# Designing a nanobody against TFB5

The target is TFB5, a subunit of general transcription and DNA repair factor IIH, from the PX clade: MSNVRTSRKGVLITCDVPTKQFILHLNSKQAQGFIINDLDETHLFVEASAVHEIREQLERLQEMNVYVRQA

The starting nanobody is: EVQLVESGGGLVQAGDSLRLSCTASGRISDRNPIAWFRQAPGKEREFVSVILRSAGFTDYADSVRGRFSISADSAKNTVYLQMNSLKPEDTAVYYCAVPLEVPSLFVQDDPPGYHWGQGTQVTVSS

Predicted starting complex, target first:
């Protein structure tokens, strides 16, 4: 017999508004969402298990944006 | 440039309480989370607690949940960590930290983007 709890260990994310909207979009594409709390315009509390994928997708997004960042 | 100064550490006995303070030299936006980490001898630095003042949000590592409480003075650039029912396992240098970069800053991680204080020693004897 195991100690069964829905353990939603969380990680706080701080990001700008467009990045938050991107993360919300990622969440909507998954069968099971990873957002625990939507705190404000620039903060989310997300499942720790989702951190790796979120980082990878943000990195991919930033690589695209860096290419077009001209003064 | 923000400088963080921790204070309130000391030597106490198991079961005692201590209150740590973290004071910033400049204004930190309420939208920036402020966290406490700790590092015991021979161990990696670990997350303790976080406060996000703009959302009234707090969170704690499981090892301290129910014993530690984080708070902030809205009139000051100061964050507190109230540590109750202290155990020898809580012995560590305690650091406060502020994330320096966005957008992908995960507060419970130990990423290179944190700005750290110098730390305050907490020693709990049995």
């Amino acid at each position: 017999m195991s100690n069964v709890r829905t353990s939603r260990k969380g990680v706080l994310i701080t990001c700008d508004v467009p990045t938050k909207q991107f993360i919300l979009h990622l969440n909507s594409k998954q069968a099971q969402g990873f957002i625990i709390n939507d705190l404000d315009e620039t903060h989310l509390f997300v499942e720790a298990s989702a951190v790796h994928e979120i980082r990878e997708q943000l990195e991919r997004l930033q690589e695209m944006n860096v290419y077009v960042r001209q003064a | 440039e923000v400088q963080l100064v921790e204070s309130g550490g000391g030597l106490v006995q198991a079961g005692d309480s201590l209150r740590l303070s973290c004071t910033a030299s400049g204004r930190i936006s309420d939208r920036n989370p402020i966290a406490w980490f700790r590092q015991a001898p021979g161990k990696e630095r670990e997350f303790v607690s976080v406060i996000l003042r703009s959302a009234g949000f707090t969170d704690y590592a499981d090892s301290v949940r129910g014993r530690f409480s984080i708070s902030a003075d809205s009139a000051k650039n100061t964050v507190y960590l109230q540590m109750n029912s202290l155990k020898p396992e809580d012995t560590a240098v305690y650091y406060c930290a502020v994330p320096l970069e966005v957008p992908s800053l995960f507060v419970q991680d130990d990423p290179p983007g944190y700005h750290w204080g110098q730390g305050t020693q907490v020693t709990v004897s049995s």

The site includes a target strand running from Gly10 to Cys15, nearby strand residues Leu39, Asp40, His43 and Phe45, and a helix bearing Val51, Ile54 and Arg55. Numbering is sequential along each chain and follows no antibody scheme. All structures and binding outcomes here are computed, not measured.

Every substitution is in the nanobody, and each trial is compared with the parent, the best design so far.

## Trial 1

Q: In CDR3, Pro103 pairs its backbone with target Cys15, Phe106 rests against Val11, Ile13, Val51, Ile54 and Arg55, and Asp109 forms a salt bridge with Arg55. What does P103G/F106G/D109S do?

A: The variant is expected to be a weaker binder. It cannot be placed reliably on the target. The glycines may loosen the loop, but no substitution can be blamed individually.

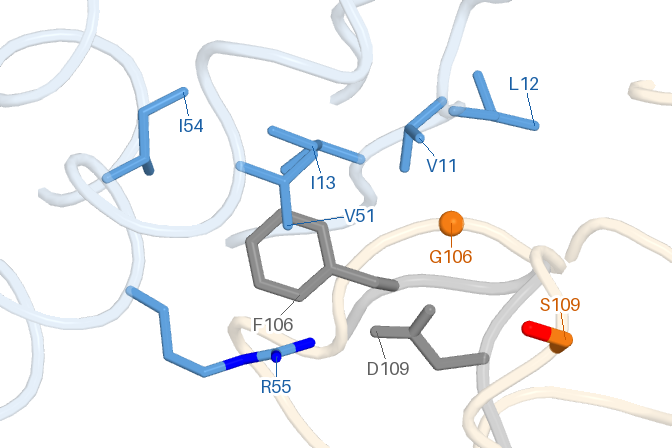
F106G and D109S near target Val11, Ile13 and Arg55, with old side chains gray, new ones orange and target residues blue. Each close-up shows one of several predicted models, with close polar atoms joined by dashes; only those that persist from model to model count as bonds in the text.

## Trial 2

Q: Leu52 in CDR2 lies against target Leu12 and His43. How does L52V fare?

A: It is predicted to be harmful. Valine keeps the same partners, and binder Ser104 gains backbone pairing with target Thr14, so the contacts do not explain the decline.

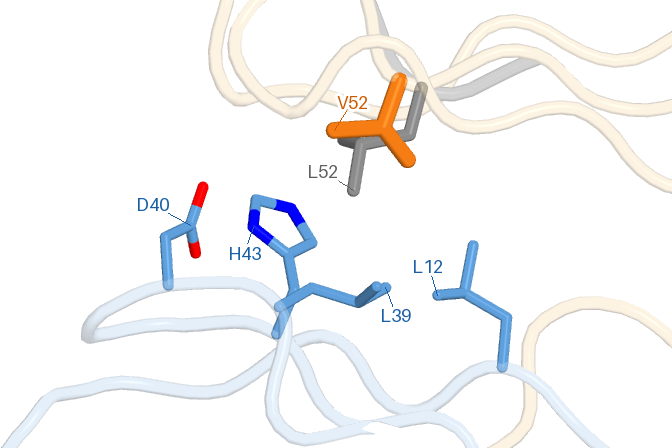
L52V beside target Leu12, Leu39, Asp40 and His43.

## Trial 3

Q: Gln108 in CDR3 hydrogen-bonds to the backbone of target Gly10 and Leu12 and touches Val11. What follows from Q108E?

A: A weaker binder is expected. Glu108 still touches Val11 but loses the hydrogen bonds, and binder Leu52 leaves target Leu12. A likely reason is that a carboxylate, unlike an amide, cannot donate hydrogen bonds to backbone carbonyls.

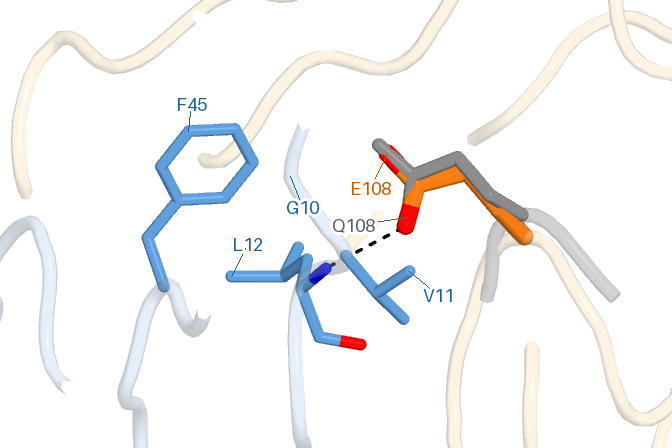
Q108E with target Gly10, Val11, Leu12 and Phe45.

## Trial 4

Q: Phe57 in CDR2 covers target Leu12, Leu39 and Phe45, while in CDR3 Gln108 holds the target strand and Asp109 pairs with Arg55. What about F57G/Q108G/D109Y?

A: The combination is predicted to be severely damaging. No dependable binding arrangement emerges, perhaps because aromatic packing, side-chain hydrogen bonding and a charge pair are removed together.

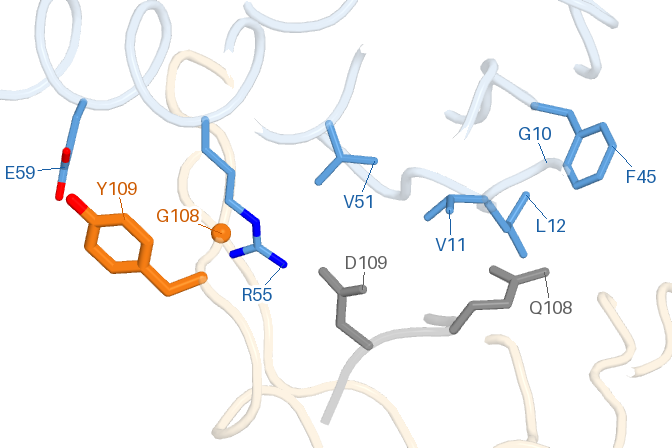
Q108G and D109Y laid onto the parent's pose, near target Gly10, Leu12 and Arg55.

## Trial 5

Q: Ser54 in CDR2 hydrogen-bonds to target Asp40. What is the effect of S54N?

A: It is predicted to be tolerated, with no clear gain, so the parent stays. Asparagine keeps the bond, suggesting that either small donor serves. Binder Val50, Val102 and Ser104 gain contacts with target Leu12, Asp16 and Thr14 respectively, while binder Leu52 loses Leu12.

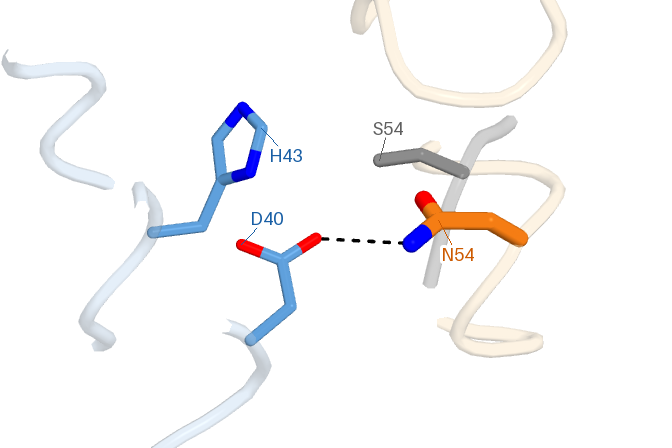
S54N beside target Asp40 and His43.

## Trial 6

Q: Binder Phe57 covers the target's Leu12 patch, Pro103 pairs with Cys15, and Phe106 sits between strand and helix. How does F57G/P103L/F106I fare?

A: This variant is expected to be a much weaker binder. Its position on the target is uncertain. Losing both aromatic rings is a plausible cause, though the proline replacement may contribute.

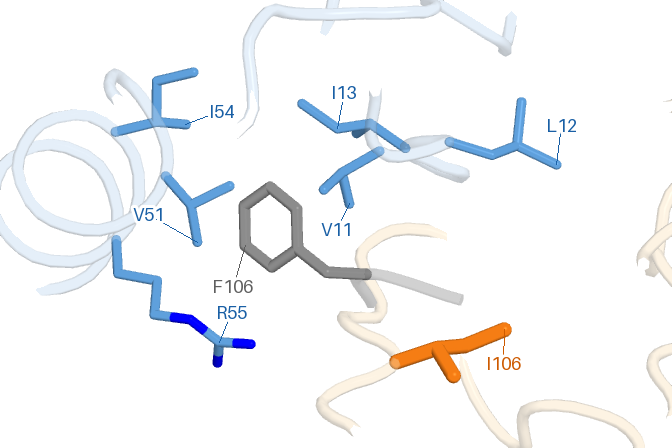
F106I laid onto the parent's pose, among target Val11, Ile13, Val51, Ile54 and Arg55.

## Trial 7

Q: Val107 in CDR3 leans on target Leu12 and pairs with its backbone. What does V107Q do?

A: The substitution is predicted to be damaging. The nanobody shifts, Gln107 only grazes target Arg55, and binder Gln108 loses its hold on Val11 and the Leu12 backbone. Valine's hydrophobic, strand-favoring side chain probably helps keep this segment aligned.

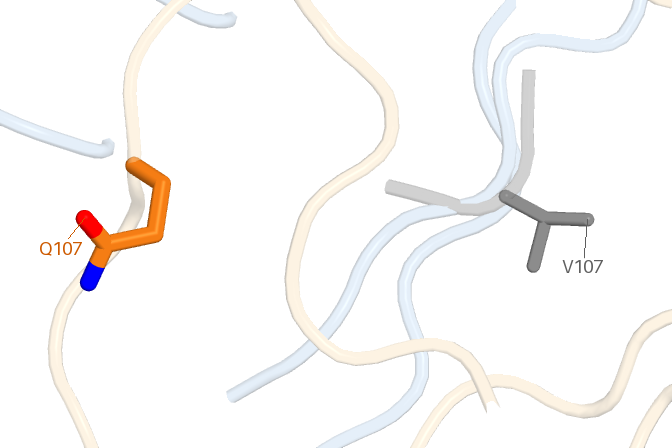
V107Q, with the parent laid onto the new pose and no target residue close enough to draw.

## Trial 8

Q: Phe106 in CDR3 contacts target Val11, Ile13, Val51, Ile54 and Arg55. What happens with F106H?

A: The variant is expected to be a stronger binder and becomes the parent. His106 gives up that packing and pairs its backbone with target Thr14, while binder Pro33 gains contact with His43. Thr14 pairs with binder Leu105 in the starting design, so CDR3 appears to slide by one residue, perhaps settling better along the strand.

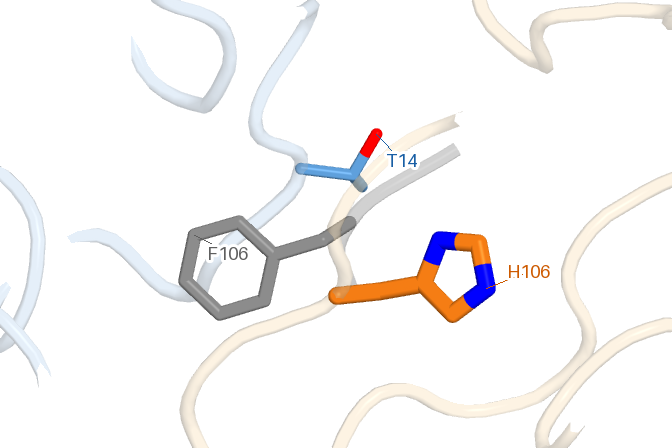
F106H beside target Thr14, with the previous parent laid onto the new pose.

## Trial 9

Q: Pro33 in CDR1 now touches target Leu12 and His43. How does P33N fare?

A: It is predicted to be harmful. Asn33 hydrogen-bonds to target Thr14 and His43, binder Val102 reaches Asp16 and Thr42, and binder Pro103 pairs with the Asp16 backbone. These gains leave the result unexplained, although lost packing against Leu12 may matter.

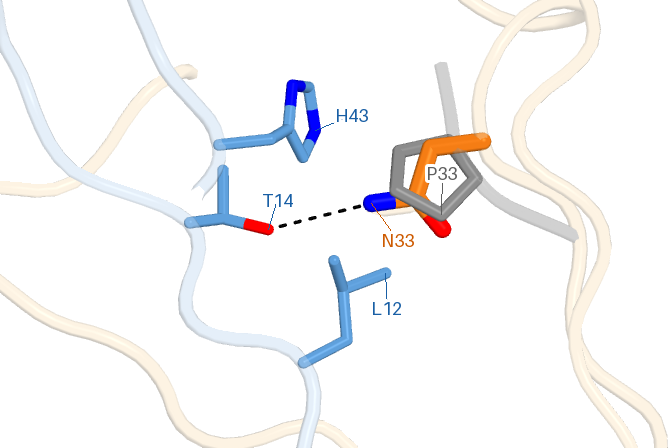
P33N with target Leu12, Thr14 and His43.

## Trial 10

Q: Binder Phe57 covers target Leu12, Leu39 and Phe45. In CDR3, Val102 touches Thr14, and Leu105 now meets Ile13, Arg55 and Leu58. What follows from F57W/V102H/L105Q?

A: A far weaker binder is expected. The complex has no trustworthy arrangement. Larger rings may crowd the interface, and glutamine may suit the leucine's largely hydrophobic surroundings poorly, but these effects cannot be separated.

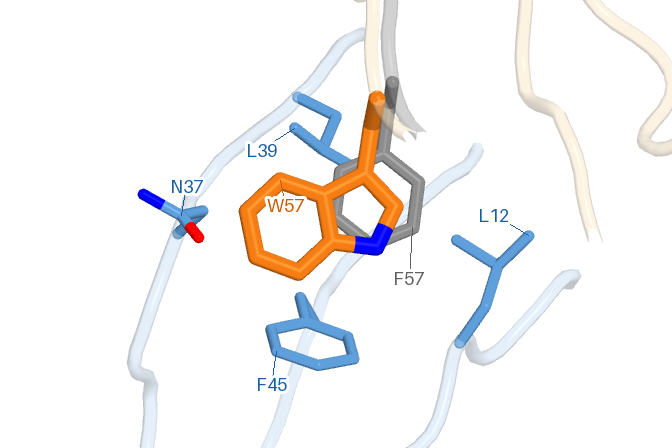
F57W laid onto the parent's pose, near target Leu12, Asn37, Leu39 and Phe45.

## Trial 11

Q: In this parent, Asp110 in CDR3 forms a salt bridge with target Arg55. What does D110P do?

A: It is predicted to be very harmful. The nanobody no longer settles convincingly on the target. Proline removes the charge and restricts the backbone, and either change could upset the loop.

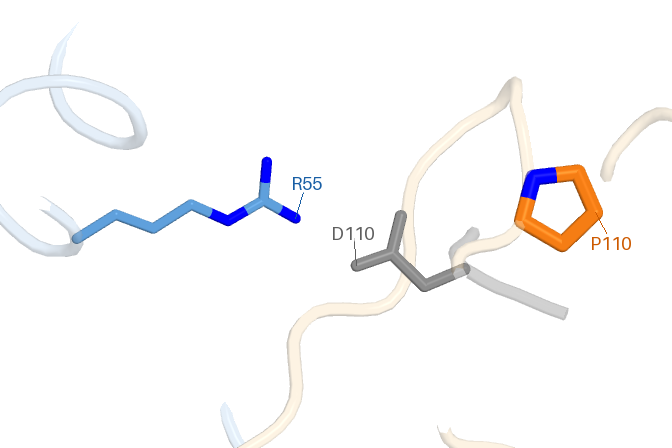
D110P with target Arg55.

## Trial 12

Q: His106 in CDR3 pairs its backbone with target Thr14. What is the effect of H106I?

A: The change is predicted to be highly damaging. Ile106 loses the pairing and merely brushes target Leu12, while binder Pro33 and Leu52 lose target His43 and Leu39 respectively. The side chain seems to govern how the loop sits even when the backbone makes the contact, and branched isoleucine may fit less well than either flat ring.

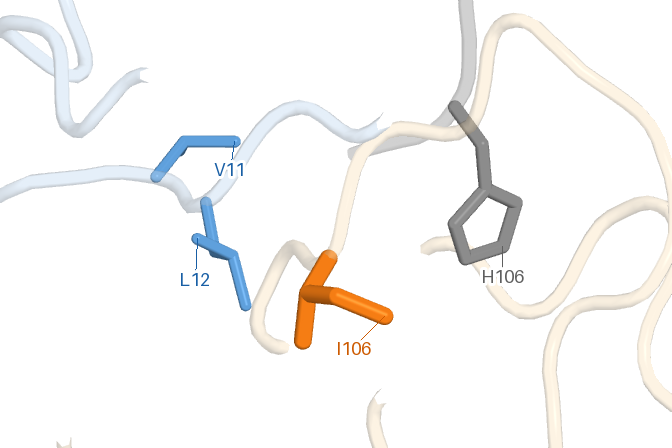
H106I near target Val11 and Leu12, with the parent laid onto the new pose.

## Trial 13

Q: Pro33 in CDR1 touches target Leu12 and His43. In CDR3, Ser104 makes a backbone hydrogen bond to target Thr19, and Pro112 has no lasting target contact. What about P33N/S104R/P112D?

A: The set is predicted to be advantageous and is carried forward. Asn33 bonds to Thr14 and His43 while keeping Leu12, Arg104 retains Thr19 and reaches target Gln62, and Asp112 finds no steady partner. Binder Ala55 also meets target Leu39. Since P33N alone is predicted to be harmful, the gain probably depends on one or both of its companions.

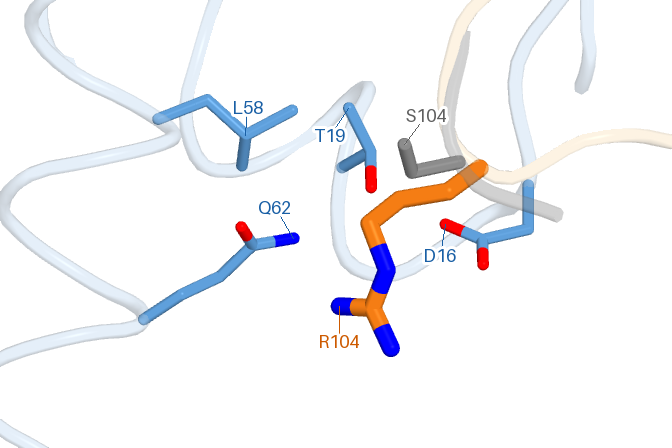
S104R among target Asp16, Thr19, Leu58 and Gln62.

## Trial 14

Q: Thr58 in CDR2 makes no consistent target contact. How does T58Y fare?

A: It is predicted to be harmless but no better, and the parent stays. Tyrosine also lacks a lasting contact, so this position probably contributes little to the interface.

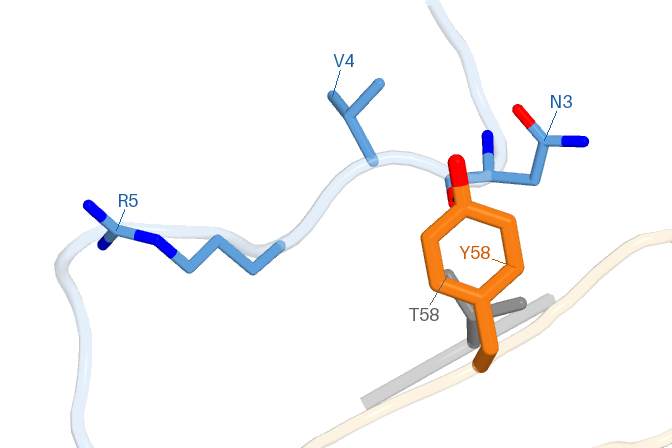
T58Y with target Asn3, Val4 and Arg5.

## Trial 15

Q: Pro99 in CDR3 has no regular partner on the target. What does P99L do?

A: The substitution is predicted to be helpful and joins the parent. Leu99 rests against target Thr14 and binder Val102 gains Cys15, although binder Asn33 loses Leu12. Leucine's longer reach may fill a gap, and removing proline may let the loop adjust.

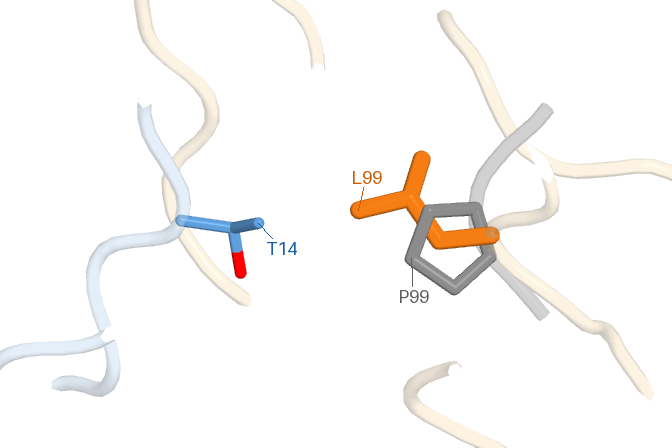
P99L beside target Thr14.

## Trial 16

Q: Arg104 in CDR3 makes a backbone hydrogen bond to target Thr19. What happens with R104K?

A: Lysine is predicted to be tolerated, with little change, and is not kept. It preserves the bond and lies against target Leu58 and Gln62. These long, positive side chains appear interchangeable here.

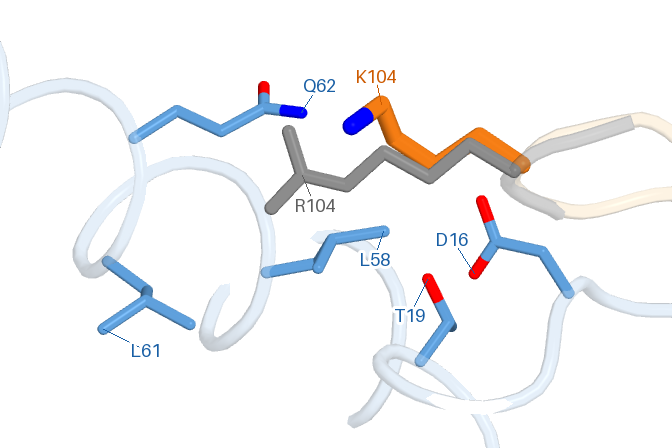
R104K among target Thr19, Leu58, Leu61 and Gln62.

## What the target wants

The best design carries P33N/P99L/S104R/F106H/P112D. Its interface is modelled with confidence, and it is expected to be a much stronger binder than the starting nanobody.

Its sequence is: EVQLVESGGGLVQAGDSLRLSCTASGRISDRNNIAWFRQAPGKEREFVSVILRSAGFTDYADSVRGRFSISADSAKNTVYLQMNSLKPEDTAVYYCAVLLEVPRLHVQDDPDGYHWGQGTQVTVSS

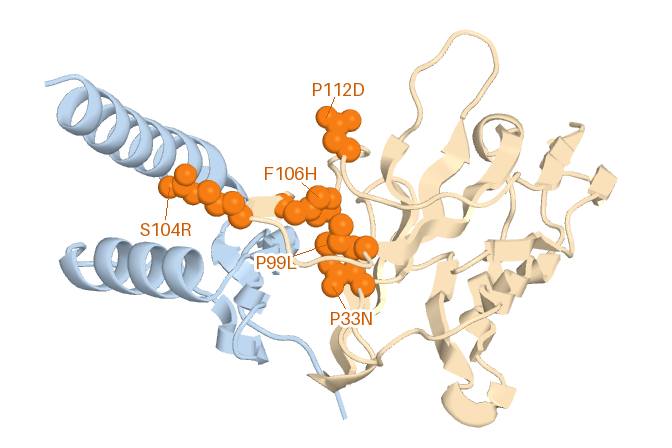
The final complex, with the target pale blue, the binder pale orange and side chains that differ from the start as orange spheres.

The predictions favor a CDR3 that runs along the target strand, with the backbones of Pro103, His106 and Gln108 pairing with target Asp16, Thr14 and Leu12. Histidine is the preferred residue among those tried at 106. Hydrophobic side chains flank this pairing: binder Leu99 on Thr14, Val102 on Cys15, Asp16 and Thr42, Leu105 on Ile13, Ile54 and Leu58, and Val107 on Val11 and Ile13.

In CDR2, the favored design covers the target's Leu12, Leu39, His43 and Phe45 surface with Leu52 and Phe57, and offers target Asp40 a small hydrogen-bond donor at 54. Binder position 104 accepts arginine or lysine, while Asn33 is favored only as part of the set with Arg104 and Asp112.

In the parents tested, the predictions argue against shortening Leu52, against isoleucine at 106, glutamine at 107, glutamate at 108 or proline at 110, and against stripping several packing side chains at once.